Scientist: The target is a helix-turn-helix protein, with this sequence: MLNDQSSSIKPMKKKTKTKKDYTKLKQQFGAHLQKIRQDKGLSLREVAQNCDLDDSNISKMEHGRFNVQISTIYELAKGLNLHPADLLKYDFE

The starting binder is: DEEADERRDAARRRAFRQLFDILLDQLDDLLEAAADSGDEESRRKARRLQKALDEFVRFMEEFDQGKIDDDEAQAILAKLVSKVIRVIA

Structure prediction before any mutation:
Amino acid sequence: MLNDQSSSIKPMKKKTKTKKDYTKLKQQFGAHLQKIRQDKGLSLREVAQNCDLDDSNISKMEHGRFNVQISTIYELAKGLNLHPADLLKYDFE
Amino acid sequence: DEEADERRDAARRRAFRQLFDILLDQLDDLLEAAADSGDEESRRKARRLQKALDEFVRFMEEFDQGKIDDDEAQAILAKLVSKVIRVIA
């Protein structure tokens, strides 16, 4: 059994991409998310009650510490009673 | 002030592009997972995801060419996200 074939270390086209730092984008999204929630007067638990995210994960997103996925955008919109497009309407600077 | 507006527009478009790259990467991963499954339902799902991917790539090309303004970009993005959610749900 050979170990030099450790699952084809060249997994896909992703190896050809430079890993990008999205920290600023995540922080900007998080600030936008928090502002929406606070403007609606909702606690983290109240948002979590209306979607399949827990309050810890929502808190991490608000602080730029969680990767935003397509399913997460949908759940956040549901928890905030918004259309998904409204979550993406913010200044990116 | 024209130069300041151009800098804000450029920064906003770079941020849109970064978001598109993230979502494109996730869509590509979903397509690969569906294509690898091998059953008929997964193949149908993979075809629907491939169509969404092709549409998104053309959108990104048009966005890079300046043919799509920010309001259109947000609307198209919301539509694409909704389509993908319907396929994977």

Colleague: However plausible they seem, all the structures and binding effects here are computed, not measured.

Scientist: In the first trial, how does binding shift, if at all, with L19H/D29S in the binder?

Colleague: It is predicted to shift downward. Both substitutions lie in helix 1, but neither the starting binder nor the variant docks convincingly, so no contacts explain the drop. The starting design remains the parent.

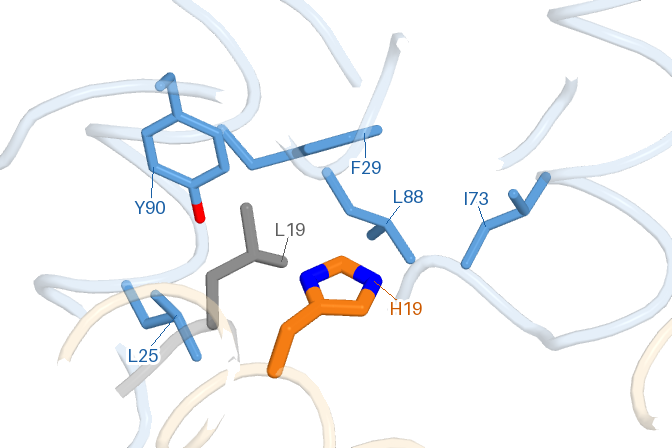
L19H near target L25, F29, I73, L88 and Y90, with the old side chain gray, the new one orange and target residues blue. In every panel, a dashed line is a polar contact in that particular model; the description keeps to bonds found in a majority of the models.

Scientist: How does Q26D alter the way the binder recognises the target?

Colleague: Predicted recognition improves, and a definite pose emerges. In helix 1, D26 rests against target Q69 and hydrogen bonds to the backbone of target I70. A shorter side chain may suit this close approach to a backbone. Q26D enters the parent.

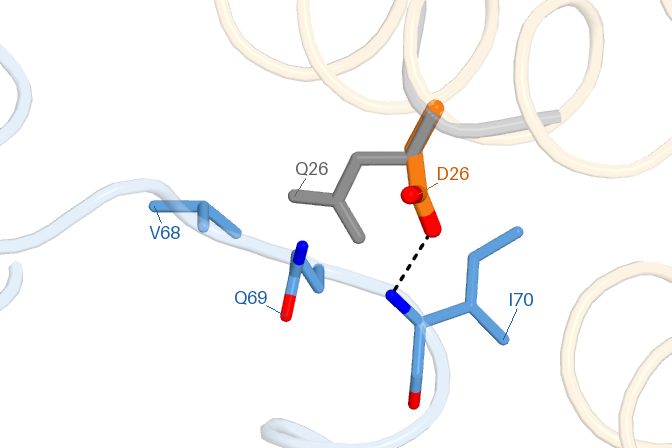
Q26D beside target V68, Q69 and I70, with the old binder superimposed on the new pose.

Scientist: Does L23Y/D54L render the binder less effective?

Colleague: Yes, far less effective in the prediction, with no reliable pose, so the parent stays. Its L23, in helix 1, lies against target I70 and I73, while D54, in helix 2, has no lasting contact. Tyrosine's hydroxyl could be unwelcome among those isoleucines, but either substitution might be responsible.

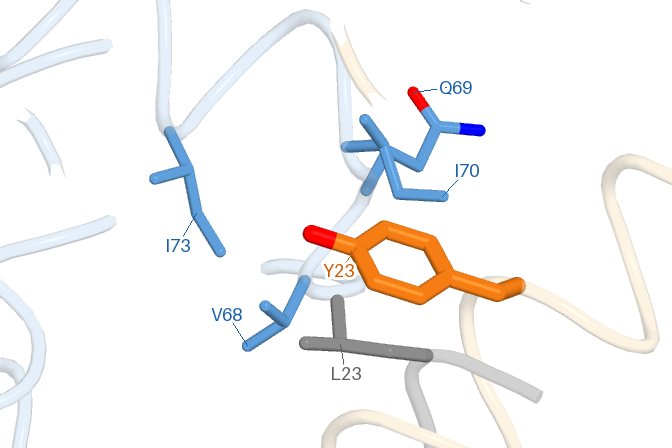
L23Y, overlaid on the earlier pose, near target V68, Q69, I70 and I73.

Scientist: If D54Y/D64K went in, would the complex be more or less stable?

Colleague: Much less stable, by prediction, and the pair is dropped. Neither helix 2 aspartate consistently touches the target, so contacts don't explain why the docking becomes uncertain.

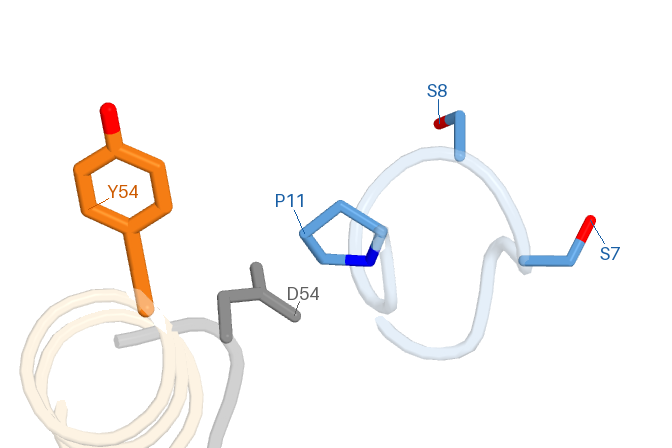
D54Y with target S7, S8 and P11.

Scientist: If we swap in D54E/A78V, does the binder hold on any differently?

Colleague: Yes, it is expected to lose hold, and the parent is unchanged. D54E preserves the charge at a position off the interface, while A78V enlarges a helix 3 residue that sits against target A85. The variant has no dependable pose to show which matters.

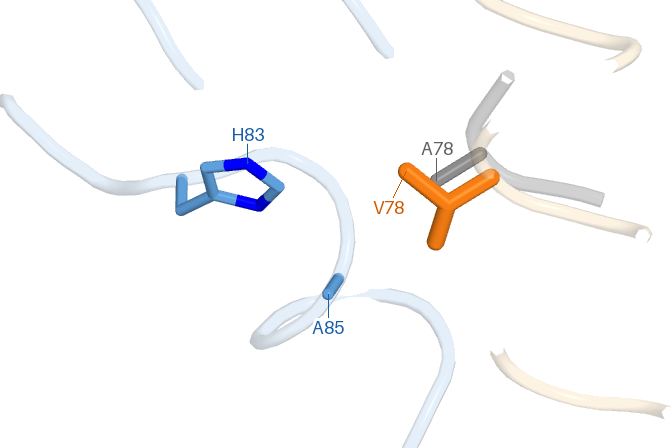
A78V beside target H83 and A85.

Scientist: Which way does binding shift with L27Y/M60V?

Colleague: Sharply downward in the model, so neither is kept. Binder L27, in helix 1, only grazes target I70, and M60, in helix 2, only grazes target K14. Losing such light contacts hardly explains the loss of a clear pose; disturbed packing within the binder is a possibility.

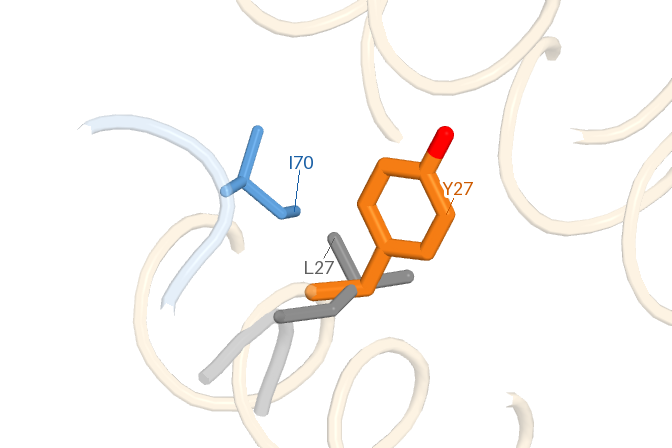
L27Y beside target I70.

Scientist: What does L24Q/D54F do to recognition?

Colleague: Predicted recognition worsens greatly, the pose becomes uncertain, and the parent stands. Neither binder L24, in helix 1, nor D54 has a stable target contact to lose. Every variant replacing D54 has fared worse, though always with another substitution alongside.

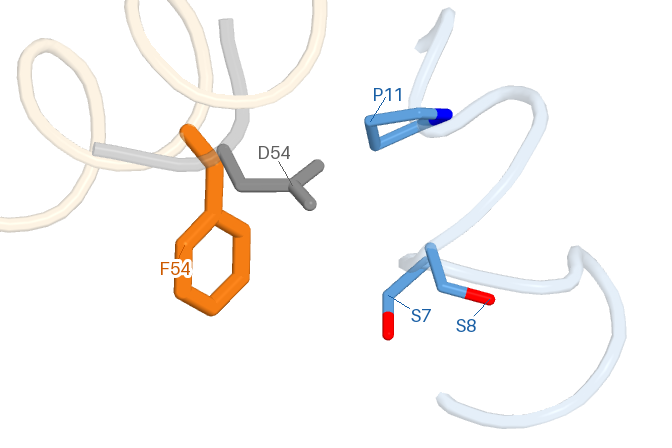
D54F, overlaid on the earlier pose, with target S7, S8 and P11.

Scientist: Does F16I/L24Y make the binder less effective?

Colleague: No, it is predicted to be more effective, and both join the parent. In helix 1, F16 brushes target L88, whereas neither I16 nor Y24 makes steady contact. The pose shifts, though. In helix 3, A78 and V81 take over from L77 against target L88, and I85 reaches target P84. The gain may come from this repacking.

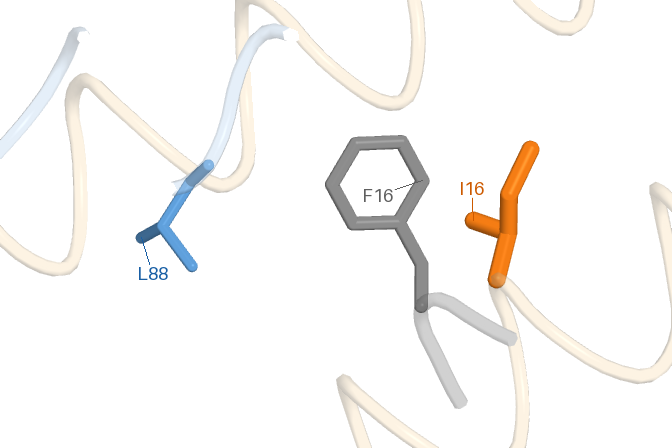
F16I with target L88.

Scientist: Would L23A/Q74W leave the complex more or less stable?

Colleague: The prediction is far less stable, with no trustworthy pose, so both are discarded. Alanine removes most of the side chain that binder L23 sets against target I73. Tryptophan adds bulk in helix 3, where Q74 skims target L88, K89 and Y90. A cavity, crowding or both could be the cause.

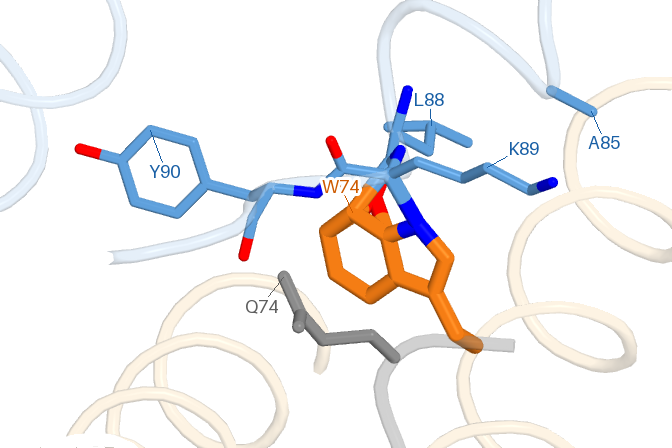
Q74W near target A85, L88, K89 and Y90.

Scientist: With A15F/D28E, does the binder hold on any differently?

Colleague: Not really; the modelled hold is about the same, and the parent stays. In helix 1, A15 just reaches target L25 and Q28, while F15 packs against these and target F29, Y90 and F92. Position 28 trades a faint contact with target K15 for one with K14. Binder R12 and I22 gain packing, but A89 loses target Y74. A broader contact surface need not bring an advantage.

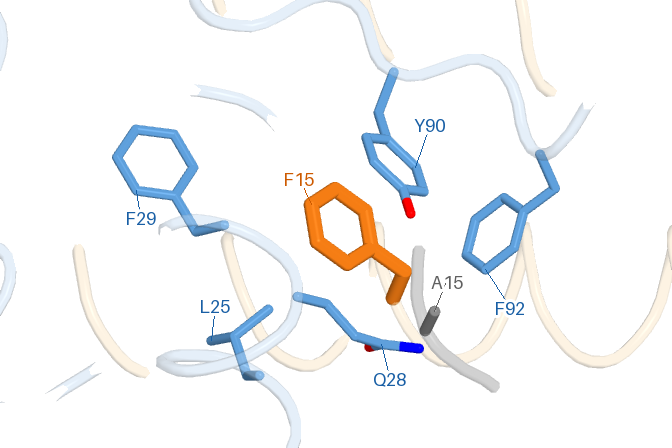
A15F among target L25, Q28, F29, Y90 and F92.

Scientist: How does binding shift with I22V/A78F?

Colleague: Downward, as computed, so we keep the parent. In helix 1, V22 retains the isoleucine's contacts with target Y22 and V68 and adds L25. F78 keeps target A85 but exchanges L88 for P84. The ring may fit poorly there, though its effect isn't isolated.

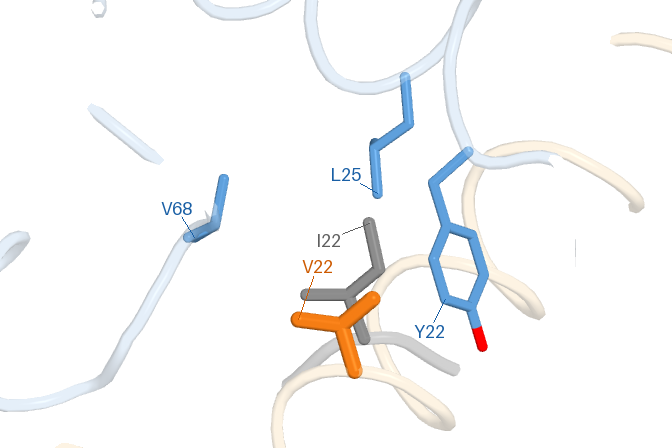
I22V beside target Y22, L25 and V68.

Scientist: How does D29E/I85V alter recognition?

Colleague: Predicted recognition worsens, and neither is carried forward. Although glutamate keeps the charge, binder D29's salt bridge to target K15 disappears. The smaller V85 still meets target I70 and Y74 but loses P84. Binder A78 also leaves target L88, and A89 leaves Y74. New contacts from binder R8, A15 and I22 apparently don't compensate.

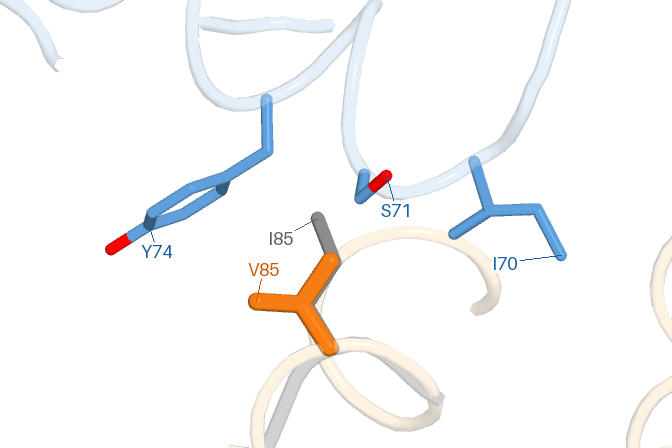
I85V near target I70, S71 and Y74, with the old binder superimposed on the new pose.

Scientist: Is the binder less effective with L27Y/V81Y?

Colleague: Yes, much less in the prediction, and no clear docking survives, so the parent remains. Binder V81 nestles against target L88, where tyrosine may be too large. But L27Y, at a position that only brushes target I70, was also part of an earlier steep decline and could account for this one.

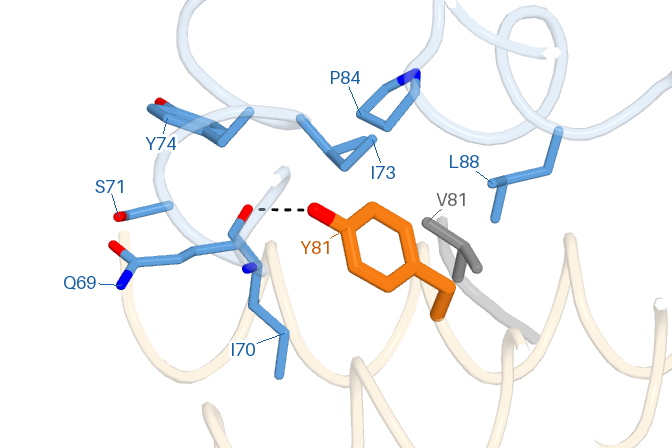
V81Y with target Q69, I70, S71, I73, Y74, P84 and L88.

Scientist: If A15R/D28L went in, would the complex be more or less stable?

Colleague: More stable, as modelled, and this becomes the parent. Where alanine scarcely reached the target, R15 packs against its K24, L25 and F92. Arginine's long hydrocarbon stem may offset the like charge of K24. Binder L28 swaps a glancing contact with target K15 for packing along K13 and K14. Binder I16 and L19 also reach target F92, and Q18 hydrogen bonds to the backbone of target D21. The credit can't be divided between the substitutions.

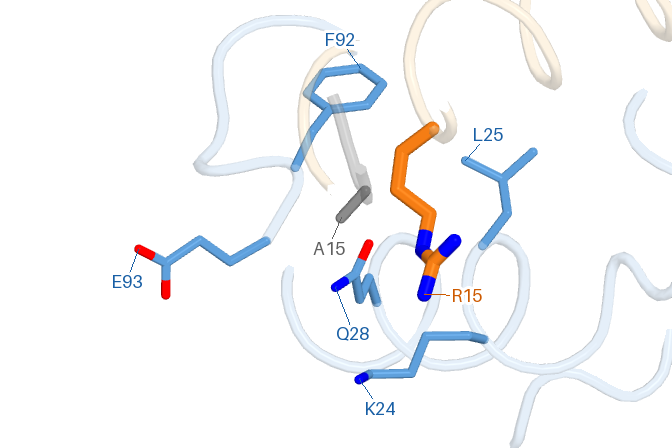
A15R among target K24, L25, Q28, F92 and E93.

Scientist: If we swap in L19F/A78I, does the hold change?

Colleague: Yes, it is predicted to hold on better, and both are kept. Binder F19 retains leucine's contacts with target L25 and F92 and adds L88 and Y90, plausibly filling this hydrophobic patch more fully. I78 keeps target A85 and L88 and adds K89. Binder R15 gains a hydrogen bond to the backbone of target E93, and I22 and L77 gain packing, though Q18's hydrogen bond goes.

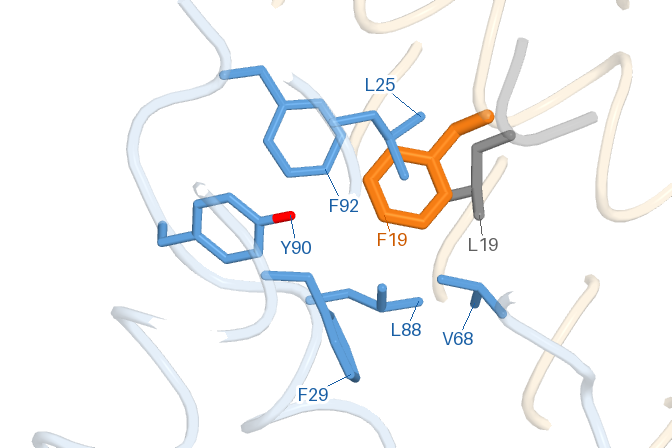
L19F among target L25, F29, V68, L88, Y90 and F92.

Scientist: How does binding shift with L23F/D26S?

Colleague: Upward in the prediction, giving a new parent. Binder L23 touches target I70 in the previous pose, while F23 spans V68, I70, I73 and L88. Unlike tyrosine, it brings a ring without a hydroxyl, which may suit these nonpolar neighbours. The small S26 preserves the contact with target Q69 and the bond to I70's backbone, and now packs against I70 too. Binder Q18 recovers its hydrogen bond and I85 reaches target I73, while L77 loses target F92.

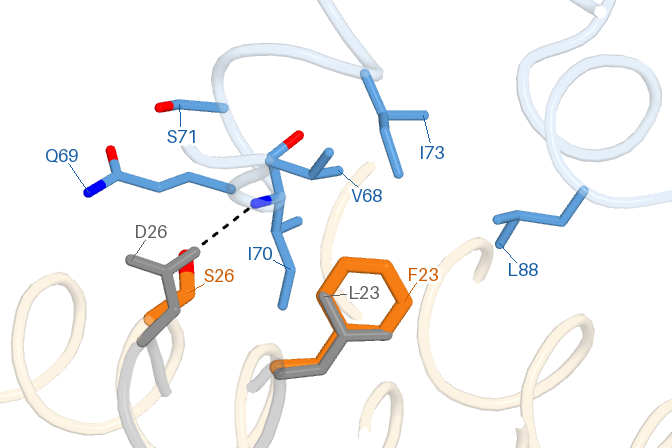
L23F/D26S with target V68, Q69, I70, S71, I73 and L88.

Scientist: What does I22V/E61K do to recognition?

Colleague: Predicted recognition is essentially unchanged, so the parent stays. V22 keeps target Y22 but loses L25, while binder F23 gains target Q69 and L77 regains F92. Position 61, in helix 2, has no steady contact with either charge. This hints that A78F caused the earlier decline with I22V, although the parent was different.

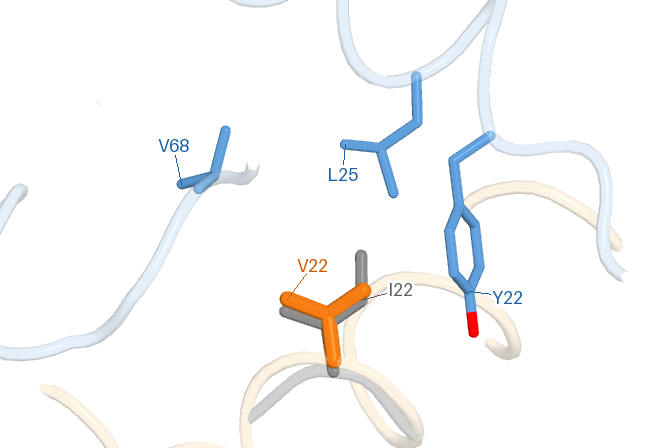
I22V with target Y22, L25 and V68.

Scientist: Which design is best overall?

Colleague: The one carrying A15R/F16I/L19F/L23F/L24Y/Q26S/D28L/A78I relative to the start. It is predicted to bind far better, with a confidently modelled interface: DEEADERRDAARRRRIRQFFDIFYDSLLDLLEAAADSGDEESRRKARRLQKALDEFVRFMEEFDQGKIDDDEAQAILIKLVSKVIRVIA

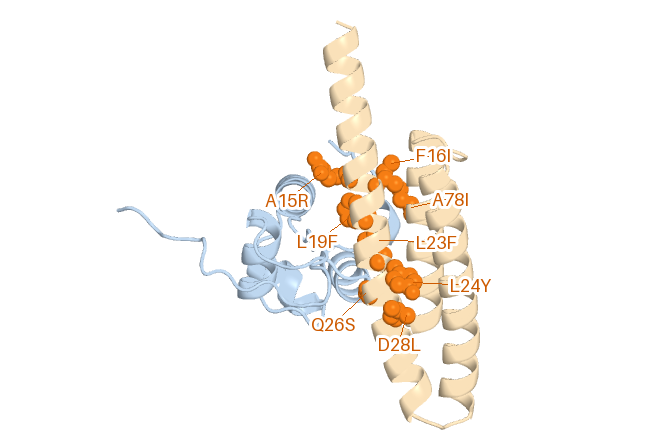
The final complex, with the target pale blue, the binder pale orange and side chains that differ from the start as orange spheres.

Scientist: So what does this target want from a binder?

Colleague: The predictions favor hydrophobic packing from helices 1 and 3. Phenylalanines at binder positions 19 and 23 cover the target surface formed by L25, V68, I70, I73, L88 and F92, with binder I22 against target Y22 and L25. Helix 3 supplies branched aliphatic side chains: I78 and V81 against target L88, V84 against I70, and I85 against I70, I73, Y74 and P84.

Polar residues complete the interface by hydrogen bonding to the target's backbone. A short one, aspartate or serine, suits binder position 26 beside target I70. Binder R15 reaches target E93, Q18 reaches D21, and Q74 reaches L88 and Y90.

The predictions argue against tyrosine or alanine at binder position 23, tyrosine at 27 or 81, tryptophan at 74, phenylalanine at 78, valine at 85, and replacing D54. Each was tried only in pairs, so these are cautions about combinations more than verdicts on single residues.